# Binding a DUF600 domain-containing protein from Vibrionaceae

Target: MNHTQDPQEIYEKIGQLIWSIFPDNGLEAYFYMQIYKTSTEKVYNWLTENGDKARYGFGDAPYNVYDKIEEQLKVLQQHEIFKKEPWTHCKVTVTDEGKLTINFAYIENENSWPGLYMRGVSELTVEEADEYGIPYEDWVKQQNKKAKA

Starting minibinder: GPEFGFNKEEEITLAQRMARLLELIGDDYRDSDKVAEAFENDKELQALLKEFLKLLGLDFPSLDQAIAYMVFIIKSLDDKQIQELFELAKKQ

Modelled complex:
């Protein structure tokens, strides 16, 4: 076995894992993951045939499957193909036809939602707040608070 | 500590702590001004907020920043999730 796993093998394993929990009436399943040095976040939801977004209830998720997907995605993150620009966020999409797509993004920890609130939402321009997905009313409230201080 | 995100026990613990915070905030949990006022006026609620955020690995420099983030978290929960939180809290 060589020192690096073929990325295609990783993609196939992730697809099999998501397919194993693919919902009966699902059109698309979405597995989101955020990986920083000290933290990992996972979100799973799916689009139903009725157009509704669905998810597992608290405590009801197939956590063992999530852990296996996370393991594969962490291997992928460290793979040679991402060596120069490792991603921090990914979205794995699996369709009801079994097609898998993975989208990657790099977001510095300081620009993550916890990071932005650590820095202070009032320190953002309105353009930055919009870009990072901070609700406009929250940004305005923090601007007003800063002005009155 | 392990870098595997939330397991079942951790998610249930977080859900129970969130439900307790929402119960103490009261029926106006969707009103960000009322949420902020609740935290600003209640030191026990402030302590619970800090404990909850610590479970998320977060130690904010000020109460105002912690409250702003908590308001953001509450906005991210839909009504079905909040109902599930209250139901989970009743099991304890």
């Amino acid at each position: 076995m060589n020192h690096t796993q073929d990325p295609q093998e990783i993609y196939e394993k992730i697809g099999q894992l998501i397919w194993s929990i693919f919902p009966d009436n699902g059109l698309e399943a979405y597995f989101y993951m955020q990986i920083y040095k000290t933290s990992t976040e996972k979100v799973y939801n799916w689009l139903t045939e009725n157009g509704d977004k669905a998810r597992y209830g608290f405590g009801d998720a197939p956590y063992n499957v999530y852990d296996k997907i996370e393991e594969q995605l962490k291997v992928l993150q460290q793979h040679e193909i991402f060596k120069k620009e490792p991603w921090t966020h990914c979205k794995v999409t699996v369709t009801d036809e079994g097609k898998l797509t993975i989208n990657f993004a790099y977001i510095e920890n300081e620009n993550s939602w916890p990071g932005l609130y650590m820095r202070g939402v009032s320190e953002l321009t309105v353009e930055e707040a919009d870009e990072y997905g901070i609700p406009y009313e929250d940004w305005v409230k923090q601007q007003n608070k800063k002005a009155k201080a | 500590g392990p870098e595997f995100g939330f397991n079942k026990e951790e998610e249930i613990t977080l859900a129970q702590r969130m439900a307790r915070l929402l119960e103490l905030i009261g029926d106006d949990y969707r009103d960000s001004d009322k949420v902020a006022e609740a935290f600003e006026n209640d030191k026990e609620l402030q302590a619970l907020l800090k404990e909850f955020l610590k479970l998320l690995g977060l130690d904010f420099p000020s109460l105002d920043q912690a409250i702003a983030y908590m308001v953001f978290i509450i906005k991210s929960l839909d009504d079905k999730q909040i109902q599930e939180l209250f139901e989970l809290a009743k099991k304890q």

All structures and binding effects here are computed rather than measured, so experiments might tell a different story.

## The target's aromatic patches

Binder Phe4 grazes target Lys42, and binder Leu88 has no lasting contact. Could F4S+L88F cost the binder some of its grip?

Result: Yes, the predicted grip loosens sharply, and the mutant cannot be placed reliably. Such sparse original contacts do not explain the loss.

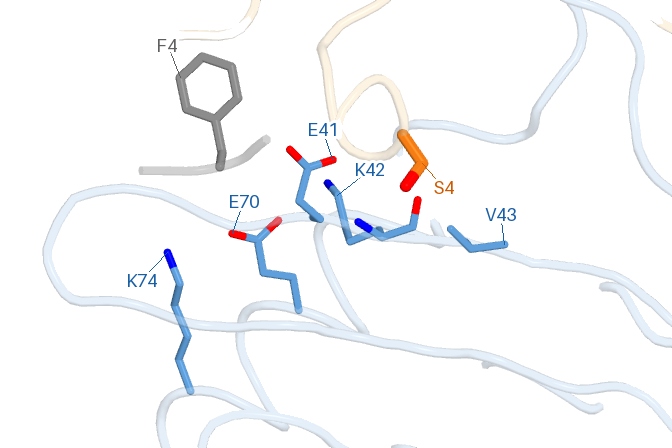
F4S overlaid on the earlier pose near target Glu41, Lys42 and Val43, with the old side chain gray, the new orange and target residues blue. Dashes in these pictures mark polar contacts in a single prediction; some don't hold up in repeat predictions, and the text doesn't count them.

Binder Tyr69 rests against target Trp113, Pro114 and Tyr117, and binder Leu85 against target Phe58. What would Y69Q+L85G do to target engagement?

Result: Much weaker engagement is predicted, with no clear binding position. Glycine may remove packing and destabilize helix 5, though either replacement could be responsible.

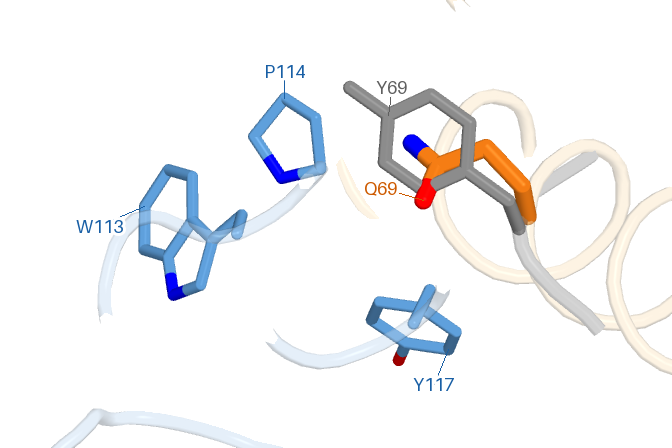
Y69Q overlaid beside target Trp113, Pro114 and Tyr117.

Binder Glu11 and Glu84 both touch target Phe58, and Glu11 hydrogen-bonds to target Tyr63 and the Gly59 backbone. Would E11D+E84L bind better or worse than the running best?

Result: Far worse; predicted binding drops and the pose is uncertain. The shorter aspartate may not reach its hydrogen-bond partners.

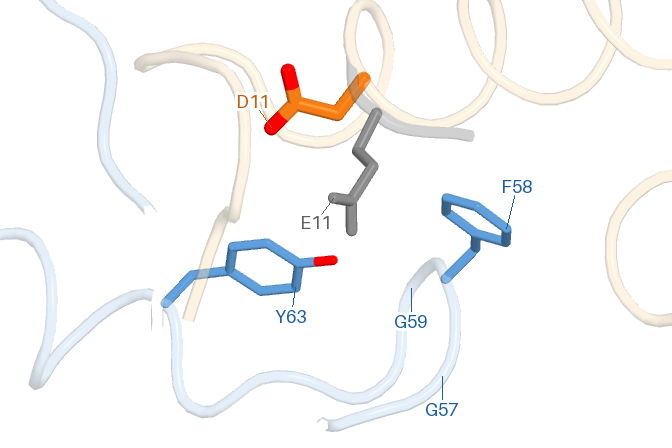
E11D overlaid beside target Phe58, Gly59 and Tyr63.

## Around target Tyr117 and Met118

Binder Asp33 forms a salt bridge with target Lys141, binder Glu40 brushes target Lys145, and binder Pro61 meets target Met118. Could D33E+E40K+P61K weaken the hold?

Result: Yes, the modelled hold weakens greatly, leaving no dependable pose. Losing proline may make the loop against Met118 too flexible.

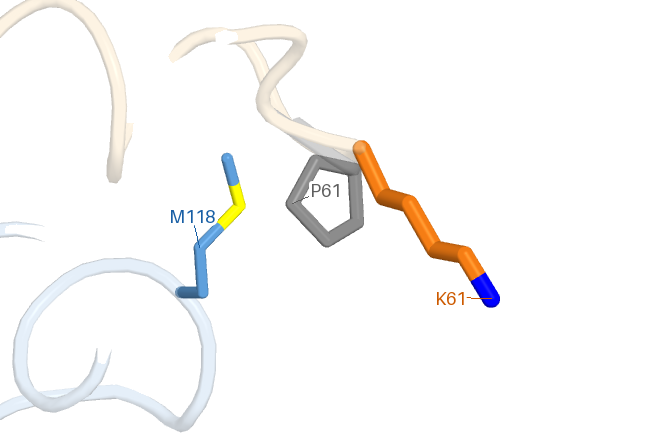
P61K overlaid beside target Met118.

Binder Asn7 skims target Tyr63, while binder Phe72 nestles against target Trp113, Tyr117 and Pro135. Can you predict the consequence of N7H+F72I?

Result: Probably much weaker engagement, with the computed pose unresolved. Isoleucine branches near the backbone and may suit helix 4 poorly, but its effect is not isolated.

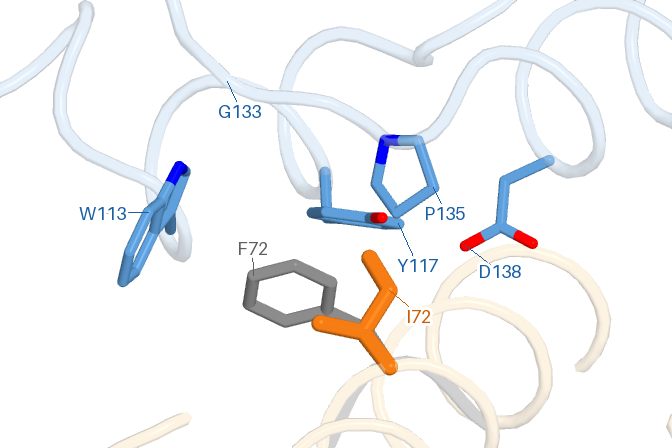
F72I overlaid beside target Trp113, Tyr117 and Pro135.

Binder Pro61 contacts target Met118, and binder Ala68 and Phe72 share target Tyr117. If you ordered P61K+A68E+F72V, should you expect better or worse binding?

Result: Much worse, according to the prediction, and no pose is convincing. Glutamate may force bulk and charge into a close nonpolar contact.

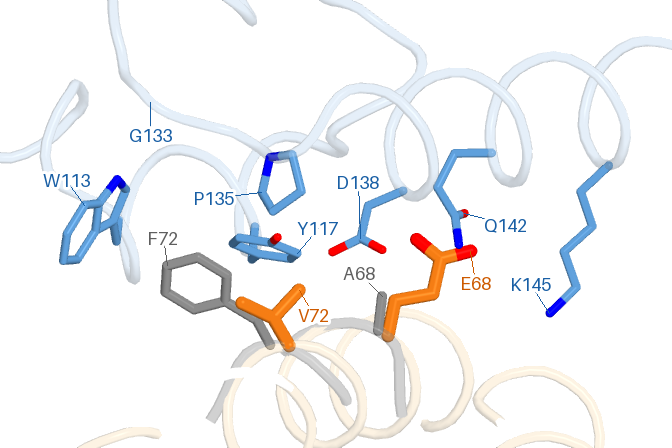
F72V and A68E overlaid near target Trp113, Tyr117 and Asp138.

Binder Asp64 pairs with target Lys145, and binder Phe72 lies against target Trp113, Tyr117 and Pro135. Could D64W+F72L loosen the grip?

Result: Yes, the expected grip is far looser and the placement doubtful. Trading a salt bridge for a bulky ring may contribute.

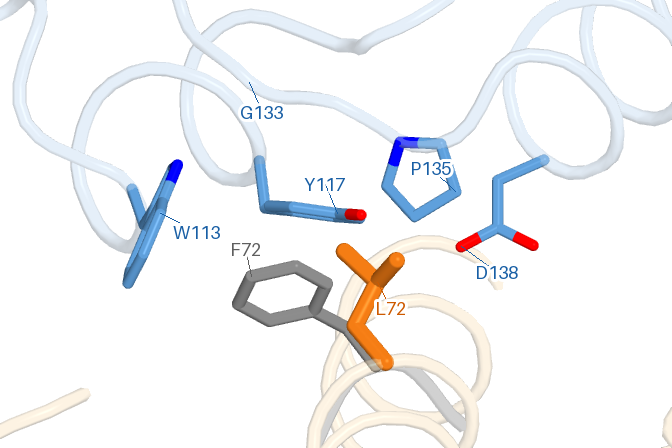
F72L overlaid beside target Trp113, Tyr117 and Pro135.

## The binder's N-terminal loop and contact helices

Binder Gly5 lightly touches target Thr40 and Lys42, binder Asn7 grazes target Tyr63, and binder Glu84 leans on target Phe58. How would G5N+N7R+E84D affect engagement?

Result: Predicted engagement falls steeply, without a settled pose. The loop may need glycine's flexibility, or position 84 glutamate's length. The starting design remains the running best.

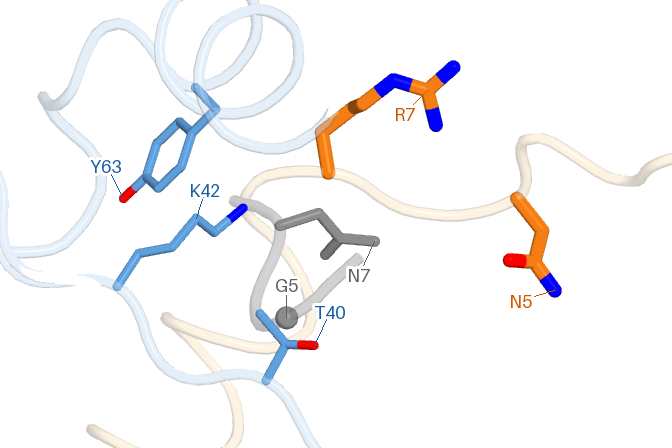
N7R and G5N overlaid near target Thr40, Lys42 and Tyr63.

Binder Leu56 has no regular partner, binder Gln65 hydrogen-bonds to the backbone of target Met118, and binder Phe72 meets target Trp113, Tyr117 and Pro135. Would L56K+Q65K+F72A bind better or worse?

Result: Better; predicted binding improves, and this mutant becomes the running best. Lys56 forms a salt bridge with target Glu41, Lys65 lies against Met118, and Ala72 still touches Tyr117. Binder Phe6 also gains contact with target Thr40, and binder Glu84 hydrogen-bonds to the backbone of target Phe58. The added charge pair may outweigh the lost ring, but no single replacement can be credited.

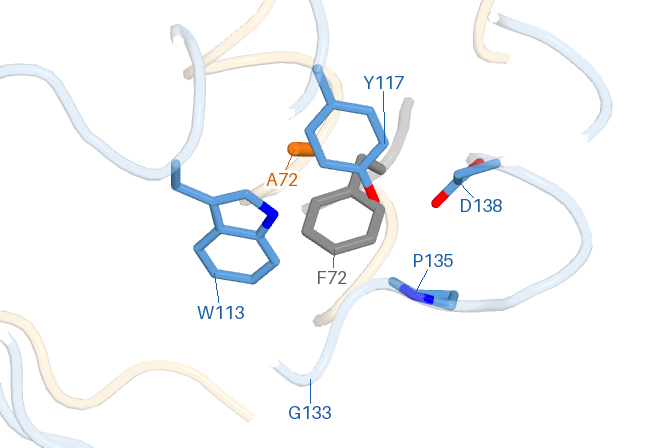
F72A beside target Trp113, Tyr117 and Pro135.

Binder Lys8 lies along target Gly59 and Tyr63, while binder Glu84 pairs with target Arg55 and holds target Phe58. Could K8S+E84D cost some grip?

Result: Yes, much of the predicted grip goes, along with any reliable pose. Both side chains shorten and may fall short of their partners, even though aspartate keeps the charge.

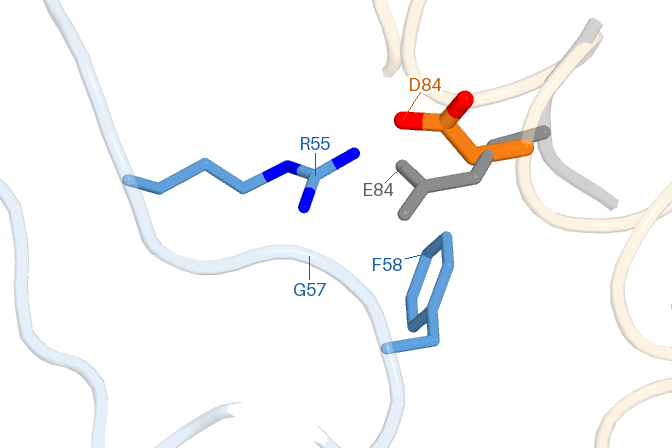
E84D overlaid beside target Arg55, Gly57 and Phe58.

Binder Glu11 and Leu88 now both contact target Phe58. What do you predict for engagement with E11Q+L88Y?

Result: Probably far weaker engagement, and the modelled placement is unclear. Tyrosine might crowd Phe58, or position 11 might need its carboxylate.

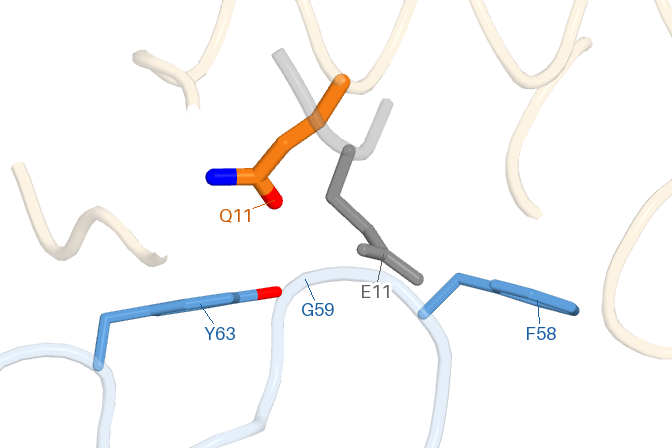
E11Q overlaid beside target Phe58, Gly59 and Tyr63.

## The target's Glu41 strand and Phe58 loop

Binder Glu3 brushes target Val43 and Tyr44, binder Lys56 pairs with target Glu41, and binder Asp59 lacks a consistent contact. Would E3M+K56V+D59N bind better or worse than the running best?

Result: Far worse; computed binding drops and no trustworthy pose emerges. Valine offers Glu41 neither a charge nor a side-chain hydrogen bond, which may contribute.

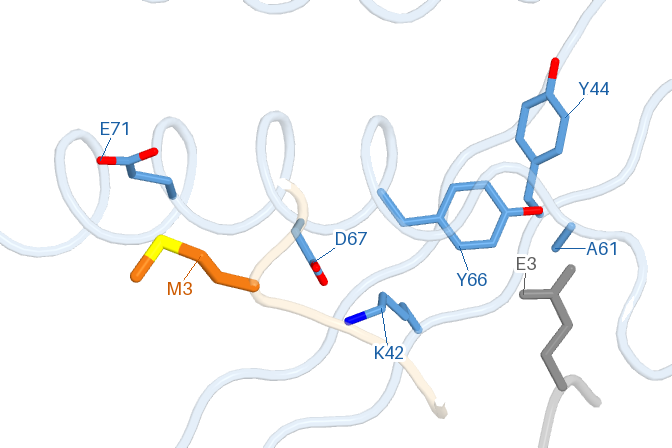
E3M overlaid near target Lys42 and Tyr44.

Binder Gly1 has no stable partner, binder Phe6 touches target Thr40 and Glu41, and binder Tyr69 touches target Pro114. Could G1I+F6D+Y69H weaken the grip?

Result: No, the predicted grip stays about the same, and the running best stands. Ile1 and His69 make only glancing contacts. Target Lys42 gains a salt bridge with Asp6 and a backbone hydrogen bond with binder Glu3, perhaps offsetting lost salt bridges to target Lys141 and Glu137.

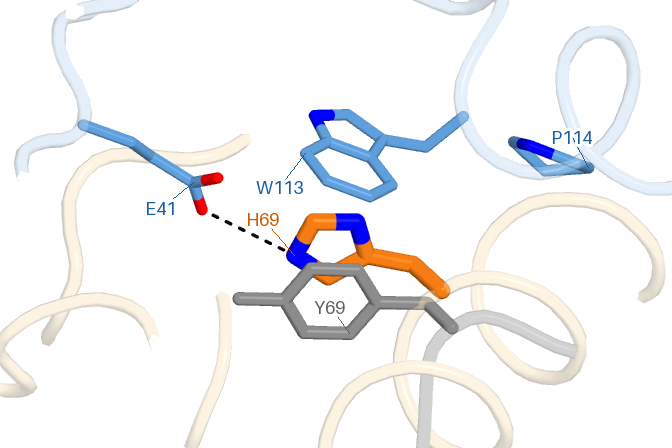
Y69H beside target Glu41, Trp113 and Pro114.

Binder Phe6 meets target Thr40 and Glu41, binder Ala15 target Phe58, and binder Gln81 target Arg55 and Phe58. What happens to engagement with F6V+A15R+Q81A?

Result: It is predicted to weaken greatly, leaving the pose undetermined. Arginine may be too large beside Phe58, while alanine at 81 may give up useful packing.

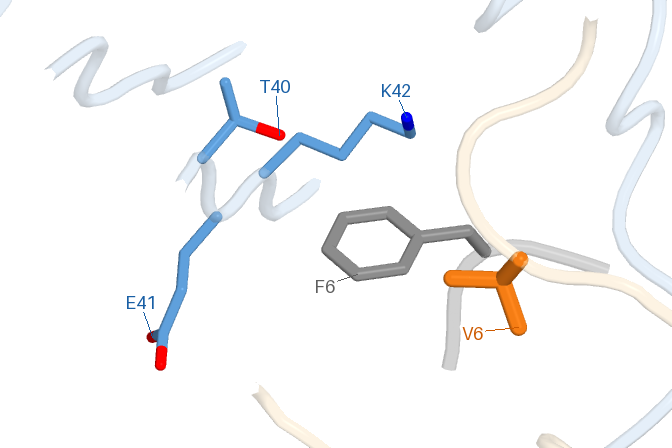
F6V overlaid beside target Thr40, Glu41 and Lys42.

Neither Leu22 nor Leu77 of the binder consistently touches the target. If you ordered L22E+L77F, should you expect better or worse binding?

Result: Far better; predicted binding improves, and this mutant becomes the running best. Phe77 reaches target Phe58 while Glu22 stays off the interface, suggesting, without proving, that aromatic packing drives the gain. The pose also shifts: binder Phe4 moves from target Phe58 to Trp113, and binder Phe6 from target Thr40 to Phe58. The backbone of binder Gly5 hydrogen-bonds to target Glu41, while binder Lys8 leaves target Gly59.

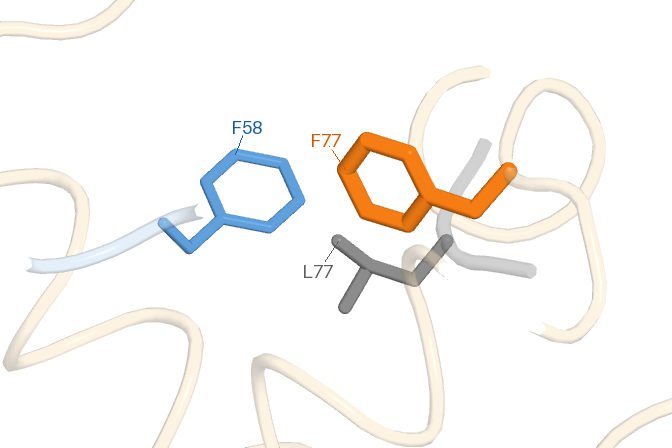
L77F beside target Phe58.

Binder Pro2 rests on target Trp113, binder Lys56 engages target Ser39 and Glu41, and binder Lys75 pairs with target Glu137 and Asp138. Could P2Y+K56H+K75A loosen the hold?

Result: No, the modelled hold is about the same, and these replacements are not kept. Tyr2 touches Trp113 and hydrogen-bonds to target Gln34 and Glu41. His56 keeps a backbone hydrogen bond to Ser39 and also bonds to Glu41. These contacts may compensate for the lost salt bridges.

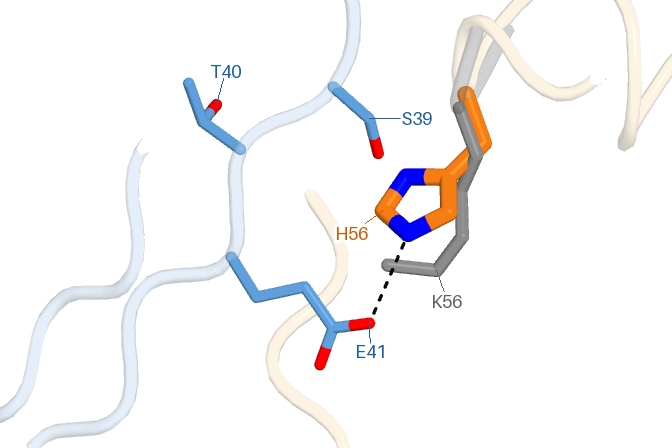
K56H beside target Ser39, Thr40 and Glu41.

## What this target wants

The overall best design carries L22E+L56K+Q65K+F72A+L77F and is predicted to bind far better than the start.

Its sequence: GPEFGFNKEEEITLAQRMARLEELIGDDYRDSDKVAEAFENDKELQALLKEFLKLKGLDFPSLDKAIAYMVAIIKSFDDKQIQELFELAKKQ

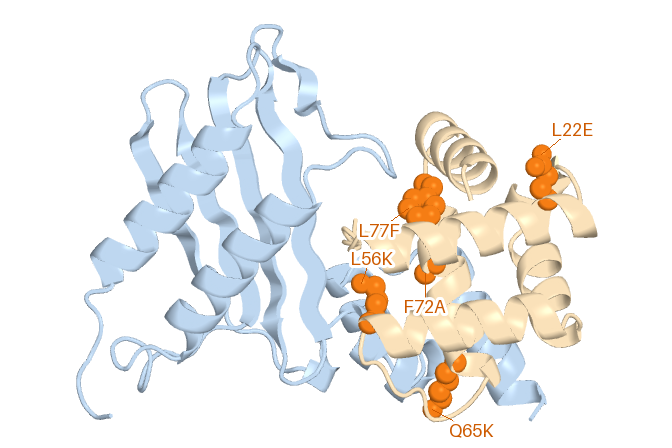
The final complex, with the target pale blue, the binder pale orange and side chains changed from the start as orange spheres.

The predictions favor surrounding target Phe58 with nonpolar side chains, here binder Phe6, Phe77, Leu85 and Leu88. Long polar side chains edge that patch: binder Glu11 reaches target Gly59 and Tyr63, and binder Gln81 and Glu84 reach target Arg55.

They also favor covering target Pro114, Tyr117 and Met118 with binder Leu58, Phe60, Pro61 and Tyr69, with alanine sufficient at 68 and 72. Target Glu41 appears to suit a positive charge or hydrogen-bond donor at binder position 56.

They argue against shortening binder Glu11 or Glu84, charging positions 15, 61 or 68, and putting glycine at 85. Each caution is tentative, because every mutant combines several replacements.